# Editing a minibinder against a bacterial DUF192 domain-containing protein

The starting design is a three-helix, 69-residue minibinder lying across an aromatic patch on a bacterial DUF192 domain-containing protein.

Target: MAKLINERTNQVILEDLRIAETFFSRFRGLMGVKSIPENSGLMITPCNSVHCFFMKFPIDVIFLDKENRVVHIMDSVKPGSISPIVRKAKYVIEANAYILNEKLQIGDKLIFNN

Starting design: DMQYADEHFAALGRLENAPKSEQEKAGAAVLSVISKVVESKIKELPHQAAGYRQAYDLIAEDMQKHINQ

Predicted structure:
């Protein structure tokens, strides 16, 4: 369990960040999940595109490069939607809609503090 | 904690330690269901058909790579 912090602002963005890095956990993502706590999120790594098949709620998605910089942001992605392939991205972080966008911008470097 | 509305998706994470034959079977079953969802989305949103086909192809490719390890 890790906190997600924006280096630029020193703001805690998410209080409980979980990691999906095994094949089936990455494949599953948040599929079939009814809800998650407001300040929780899921990192999916490696990953450079997302789909929201079988999602039950909208999410914010951010794409990060290997240096932990935000390279793409998707706000309030609806269930059943898809993303483009983000070639510079090495992983993504998913959270409840309307949580991430107001707390970070393209180019911000993120810190993981356990 | 996460609350799962469908036990099938909750169970997917536990497949990591299952025999490869069970992983292949489960993967094929999920891909079949995703294929039907993709077909439905293409009918609903034909202007995004290429994107939905690409999403399916990426998922299927990732599954095949995992099985071949």
């Amino acid at each position: 369990m890790a906190k997600l912090i924006n280096e630029r602002t020193n703001q805690v963005i998410l209080e409980d960040l979980r990691i999906a890095e095994t094949f089936f956990s990455r494949f599953r993502g948040l599929m079939g999940v009814k809800s998650i706590p407001e300040n929780s999120g899921l990192m999916i790594t490696p990953c450079n595109s997302v789909h929201c098949f079988f999602m039950k709620f909208p999410i914010d998605v951010i794409f990060l490069d290997k240096e932990n910089r935000v390279v793409h942001i998707m706000d309030s992605v609806k269930p059943g939607s898809i993303s483009p392939i983000v070639r510079k991205a090495k992983y993504v972080i998913e959270a409840n809609a309307y949580i991430l966008n107001e707390k970070l911008q393209i180019g911000d470097k993120l810190i993981f503090n356990n | 904690d996460m609350q799962y509305a469908d036990e099938h998706f909750a169970a997917l994470g536990r497949l990591e330690n299952a025999p490869k034959s069970e992983q292949e079977k489960a993967g094929a079953a999920v891909l079949s269901v995703i294929s039907k969802v993709v077909e439905s989305k293409i009918k609903e949103l034909p202007h995004q058909a290429a994107g939905y086909r690409q999403a399916y192809d990426l998922i299927a490719e990732d599954m095949q790579k995992h099985i071949n390890q």

The binder's first helix covers target F24, F27, R28 and M31, and its second meets F27, F53 and F54. The third stretches from target I82 and I85 to F23. All structures and binding outcomes here are predictions from modeling, not measurements.

## Mutant 1

Problem: Which way does E16Q+Q54W+H66L shift predicted affinity?

Solution: Downward. W54 and L66 keep their predecessors' partners, but Q16 loses glutamate's hydrogen bonds to the target's F23 and F24 backbone. The binder also shifts, and helix 2 loses some contact with target F54. Either could contribute.

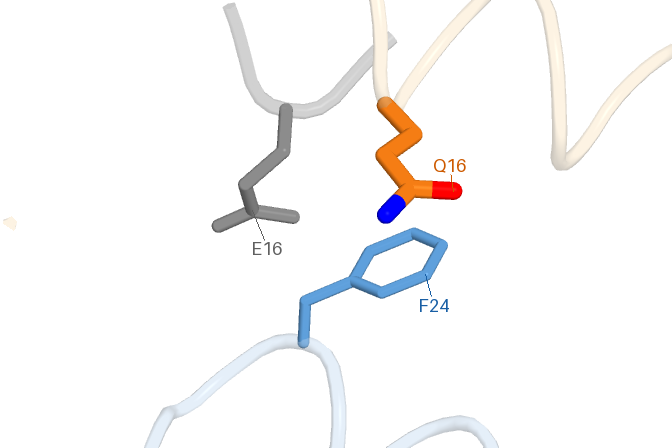
E16Q near target F24, with the old binder overlaid on the new pose: old side chain gray, new orange, target blue. Here and below, any dashes link polar atoms that lie close in one sampled model; the description keeps to bonds found in a majority of the models.

## Mutant 2

Problem: Say we engineer A10N+I59H+D62V into the binder. Predicted gain, loss or no real change?

Solution: A large loss, with no reliable placement. Binder I59 sits against target F27, H51 and F53, where a more polar histidine may fit poorly.

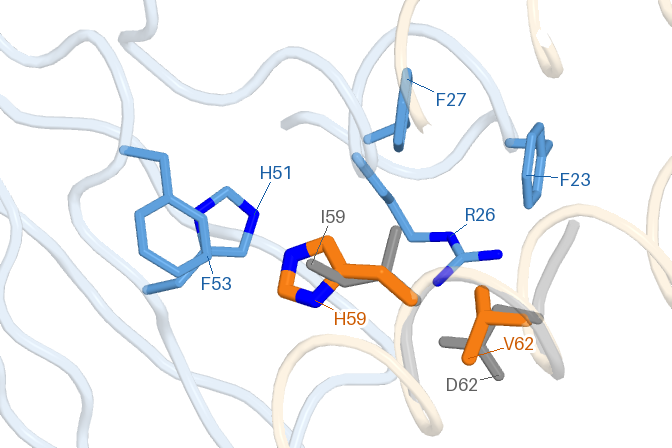
I59H+D62V overlaid on the earlier pose, near target F23, F27, H51 and F53.

## Mutant 3

Problem: What does Q3L+L15I+G51N do to predicted affinity?

Solution: Reduces it. I15 still meets target F24 and N51 stays marginal, but position 3 loses its backbone hydrogen bonds to target K34 and S35. Leucine has the same backbone groups, so any effect is probably indirect.

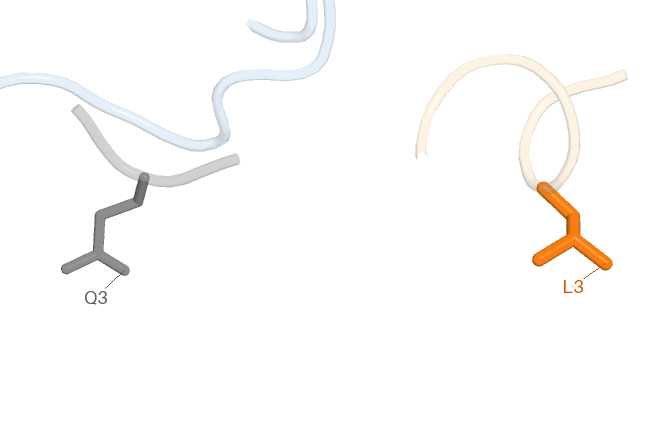
Q3L, with the old binder overlaid on the new pose and no target residue close enough to draw.

## Mutant 4

Problem: Is A5G+L12M+L15H a predicted upgrade over the working design?

Solution: No, a downgrade, and its position is uncertain. Glycine may loosen helix 1 where A5 bonds to the target's G32 backbone, while histidine brings polarity beside target F24.

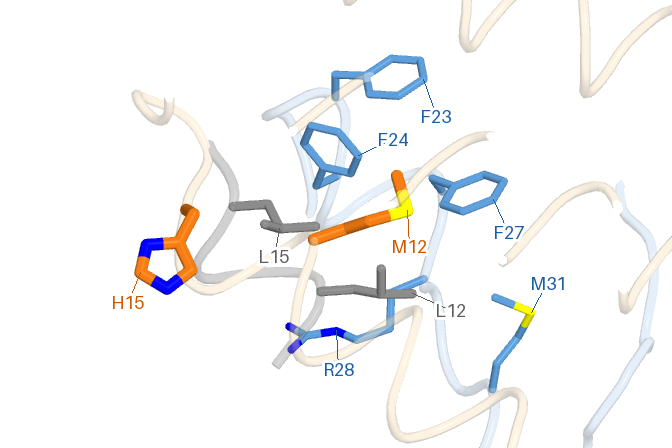
L12M+L15H overlaid on the earlier pose, near target F24, F27 and R28.

## Mutant 5

Problem: In which direction does Q3M+L15F+D62F move expected affinity?

Solution: Sharply downward. The edits replace a backbone-bonding residue and add rings near target F24 and F23. Without a dependable pose, the cause stays unclear.

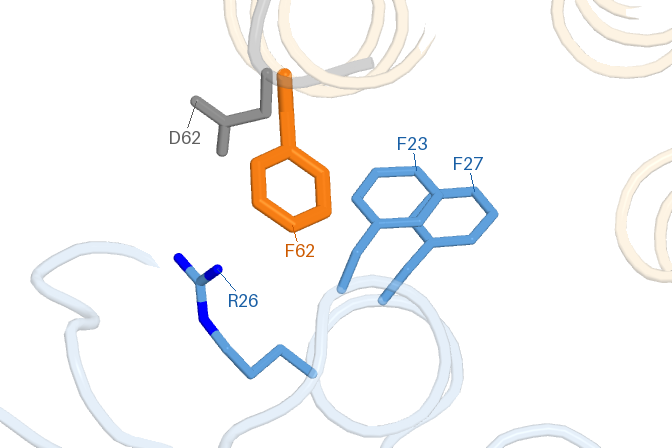
D62F near target F23, R26 and F27.

## Mutant 6

Problem: Suppose we introduce D1T+L12T+E16Q. Does modeled binding gain, lose or hold?

Solution: It loses heavily, and no clear arrangement emerges. T1 cannot keep the salt bridge to target R18, and T12 offers less nonpolar surface to target F27 and R28. Q16 also removes the charge beside the target's F23 and F24 backbone.

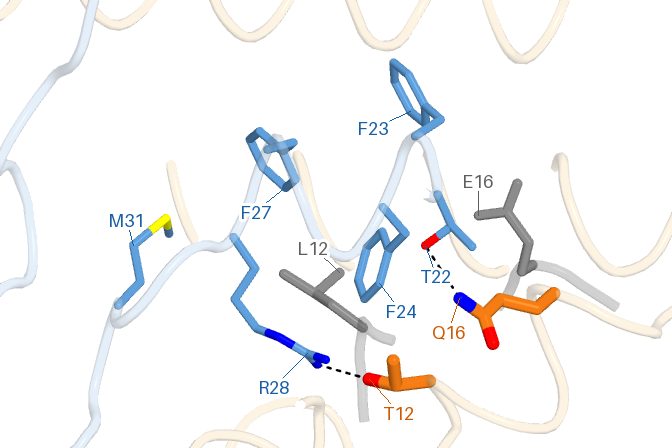
L12T+E16Q near target F23, F24, F27 and R28.

## Mutant 7

Problem: What does D6P+I34L+L45F do to computed affinity?

Solution: Lowers it. Binder I34 touches target F27, F53 and F54, whereas L34 keeps only F53. Helix 3 loses aromatic contacts too. Neither P6 nor F45 engages the target, and proline may disturb helix 1.

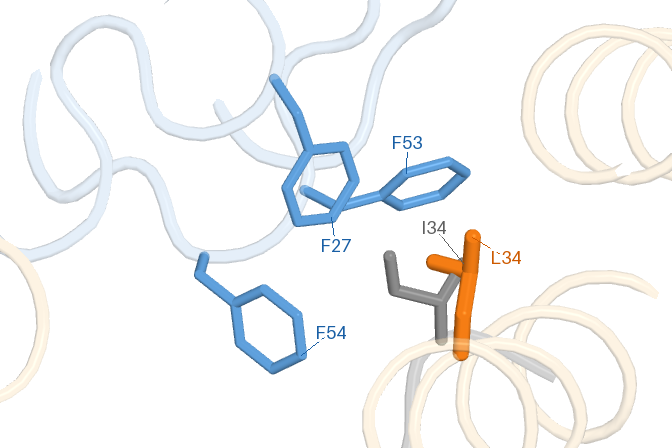
I34L near target F27, F53 and F54.

## Mutant 8

Problem: Would Y4E+I34V+D62H be a predicted upgrade?

Solution: No, a steep downgrade, with docking unresolved. E4 removes a ring that rests against target R28 and V33, V34 shortens a nonpolar contact, and H62 removes a negative charge near target F23. Their effects cannot be separated.

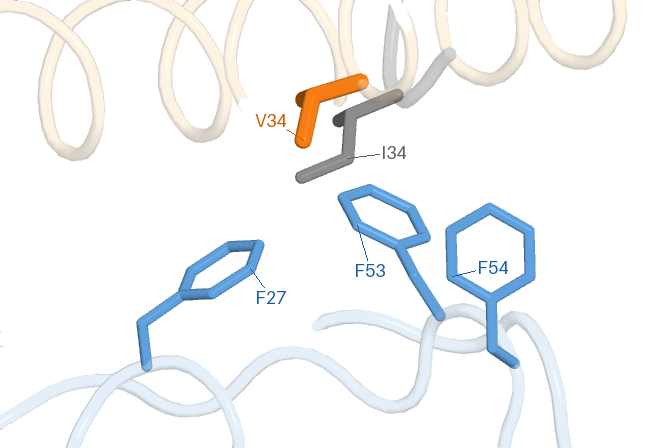
I34V beside target F27, F53 and F54.

## Mutant 9

Problem: Predict how Y4K+G51W+L58Y shifts affinity.

Solution: It likely falls steeply, and the placement is unreliable. Lysine may be repelled by target R28, while the new rings may crowd target I82 and I85.

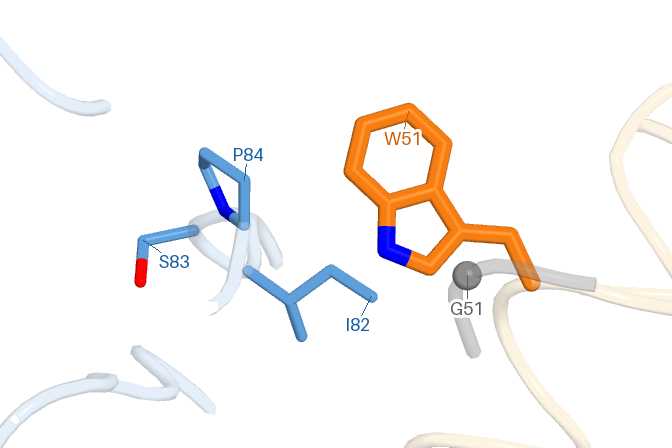
G51W near target I82, S83 and P84.

## Mutant 10

Problem: Say we build D6W+F9Y+L12F. Predicted gain, loss or neither?

Solution: A large loss, without a trustworthy pose. All three edits enlarge helix 1, perhaps overfilling the space where F9 meets target M31, G32 and F54, and L12 meets F27 and R28.

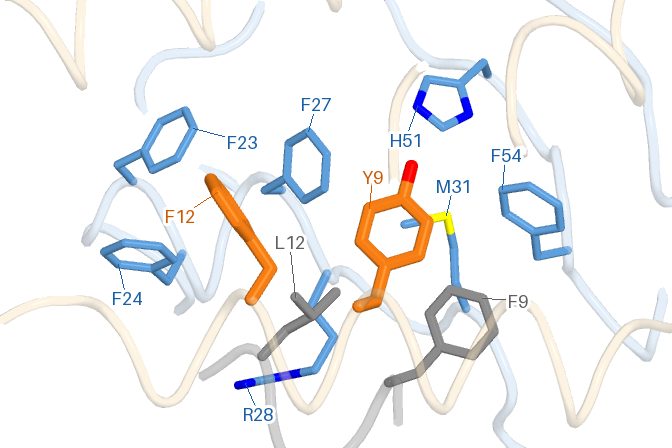
F9Y+L12F near target F27, R28, M31 and F54.

## Mutant 11

Problem: What does L15V+I34V+H66L do to predicted affinity?

Solution: Raises it, so this becomes the working design. Both valines fall out of regular contact, while L66 stays against target F23 and F24. The binder shifts, bringing its H8 onto target M31 and F54 and its F9 onto R28. Smaller side chains may permit this reseating, although I34V and H66L each appeared in earlier losses.

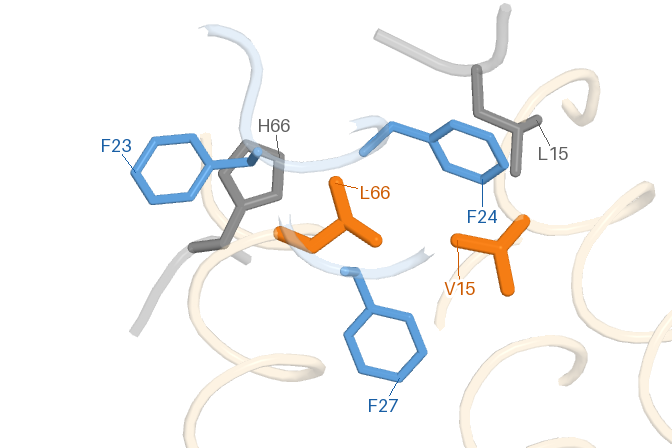
L15V+H66L near target F23, F24 and F27.

## Mutant 12

Problem: Is S21E+V34I+L66Y a predicted upgrade over the working design?

Solution: No, a major downgrade. I34 regains target F27, F53 and F54, but binder H8 leaves M31 and F54. Y66 meets target F23 without F24, and E21 stays clear of the interface. The restored isoleucine may obstruct the new seating.

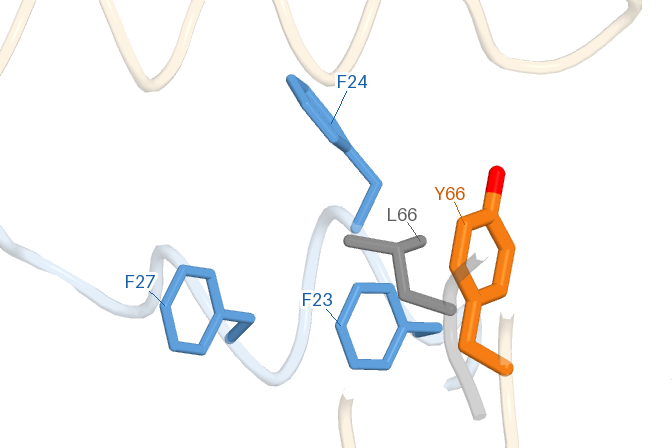
L66Y near target F23, F24 and F27.

## Mutant 13

Problem: Which way does A5G+Y52L+K65E move expected affinity?

Solution: Far downward, with no credible placement. L52 lacks the ring that meets target F53 and I82, and the hydroxyl suited to bonding with G80's backbone. Glycine may also weaken helix 1, and E65 reverses a charge beside target F23.

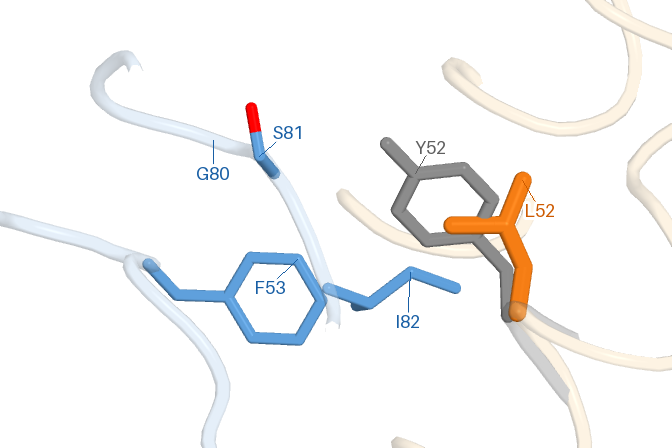
Y52L overlaid on the earlier pose, near target F53, G80 and I82.

## Mutant 14

Problem: Suppose we add D1F+M63W+Q69L. Does modeled binding gain, lose or hold?

Solution: It loses heavily, leaving the pose in doubt. Both ends of the binder become more hydrophobic, and rigid tryptophan may not fit where flexible M63 meets target F27.

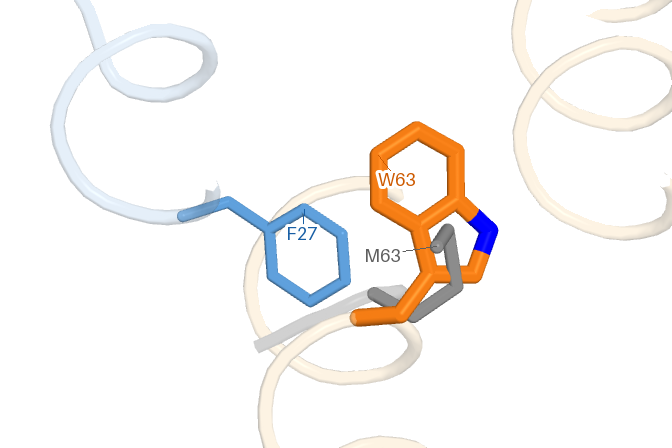
M63W beside target F27.

## Mutant 15

Problem: What does V15F+S21E+L66Y do to computed affinity?

Solution: Raises it greatly, making this the working design. Where V15 has no lasting contact, F15 reaches target F23 and F24, as does Y66. Binder H8 gains target F27, and Y4 and A5 gain F54. E21 remains uninvolved.

Mutant 12 shares S21E+L66Y, so the difference lies in having F15 with V34 rather than V15 with I34. Stacking rings around the target's phenylalanines plausibly helps, though F15 also appears in mutant 5's loss, so context seems to matter.

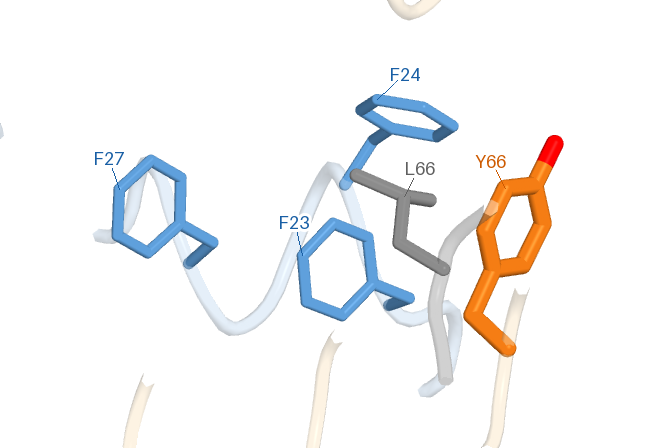
L66Y beside target F23, F24 and F27.

## Mutant 16

Problem: Is H8W+Y52W+I59T a predicted upgrade?

Solution: No, a large downgrade. W8 keeps histidine's partners, but W52 loses the hydrogen bond to target G80, although binder K41 gains one. The smaller, polar T59 keeps target F27 and loses H51 and F53, probably leaving that pocket underfilled.

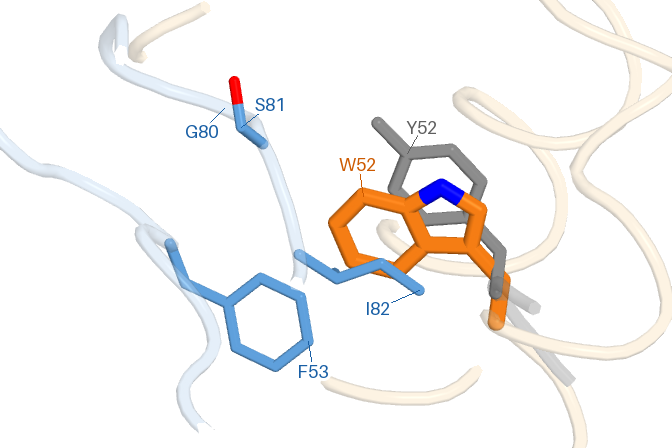
Y52W near target F53, G80, S81 and I82.

## Mutant 17

Problem: Predict how F9Y+V37R+Y52Q shifts affinity.

Solution: It likely drops sharply. Y9 and R37 form new hydrogen bonds to the backbone of target G32 and G80, respectively, but Q52 loses both G80 and F53. Placing arginine's charge against target F53 and F54 may also cost more than the bonds repay.

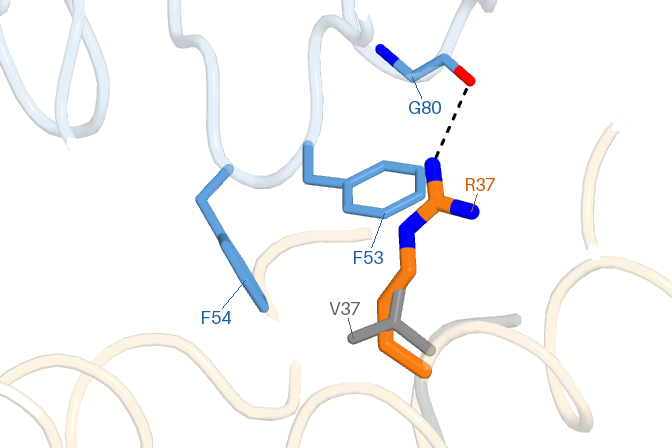
V37R near target F53, F54 and G80.

## Mutant 18

Problem: Say we introduce D1R+A5S+Q54M. Predicted gain, loss or neither?

Solution: A large loss. S5 and M54 keep their partners, but R1 gives up aspartate's contact and hydrogen bond with target F54. Binder M2 also leaves target F54 and K56, suggesting that the N-terminus has come loose.

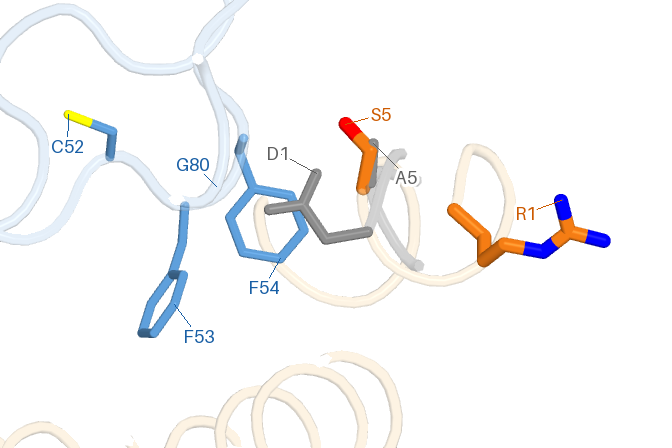
D1R+A5S near target C52, F53, F54 and G80.

## What this target wants

The best design is mutant 15, which carries L15F+S21E+I34V+H66Y relative to the start. It is predicted to bind far better, with a confidently modeled interface.

Final design: DMQYADEHFAALGRFENAPKEEQEKAGAAVLSVVSKVVESKIKELPHQAAGYRQAYDLIAEDMQKYINQ

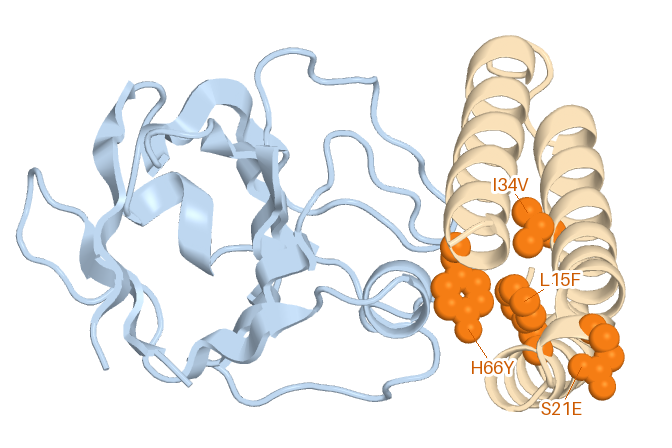
The final complex, with the target pale blue, the binder pale orange and side chains that differ from the start as orange spheres.

The predictions favor close-fitting nonpolar cover for the target's phenylalanines. Aromatic F15 and Y66 flank target F23 and F24, while medium-sized L12 and I59 meet F27. V37, V38 and I59 cover target F53. Binder H8 bridges target F27, M31 and F54, with F9 beside M31, a seating that seems helped by a small valine at position 34.

Polar groups complete the favored interface. Binder Y52 combines a ring against target F53 and I82 with a hydrogen bond to G80. Acidic D1 bonds to the target's F54 backbone, while E16 and D62 form salt bridges with target R28 and R26.

The predictions disfavor polar replacements at binder positions 37 and 59, bulkier rings at 9, 12 and 63, and giving up Y52 or those acidic residues. Every mutant combines several edits, so these preferences remain inferences.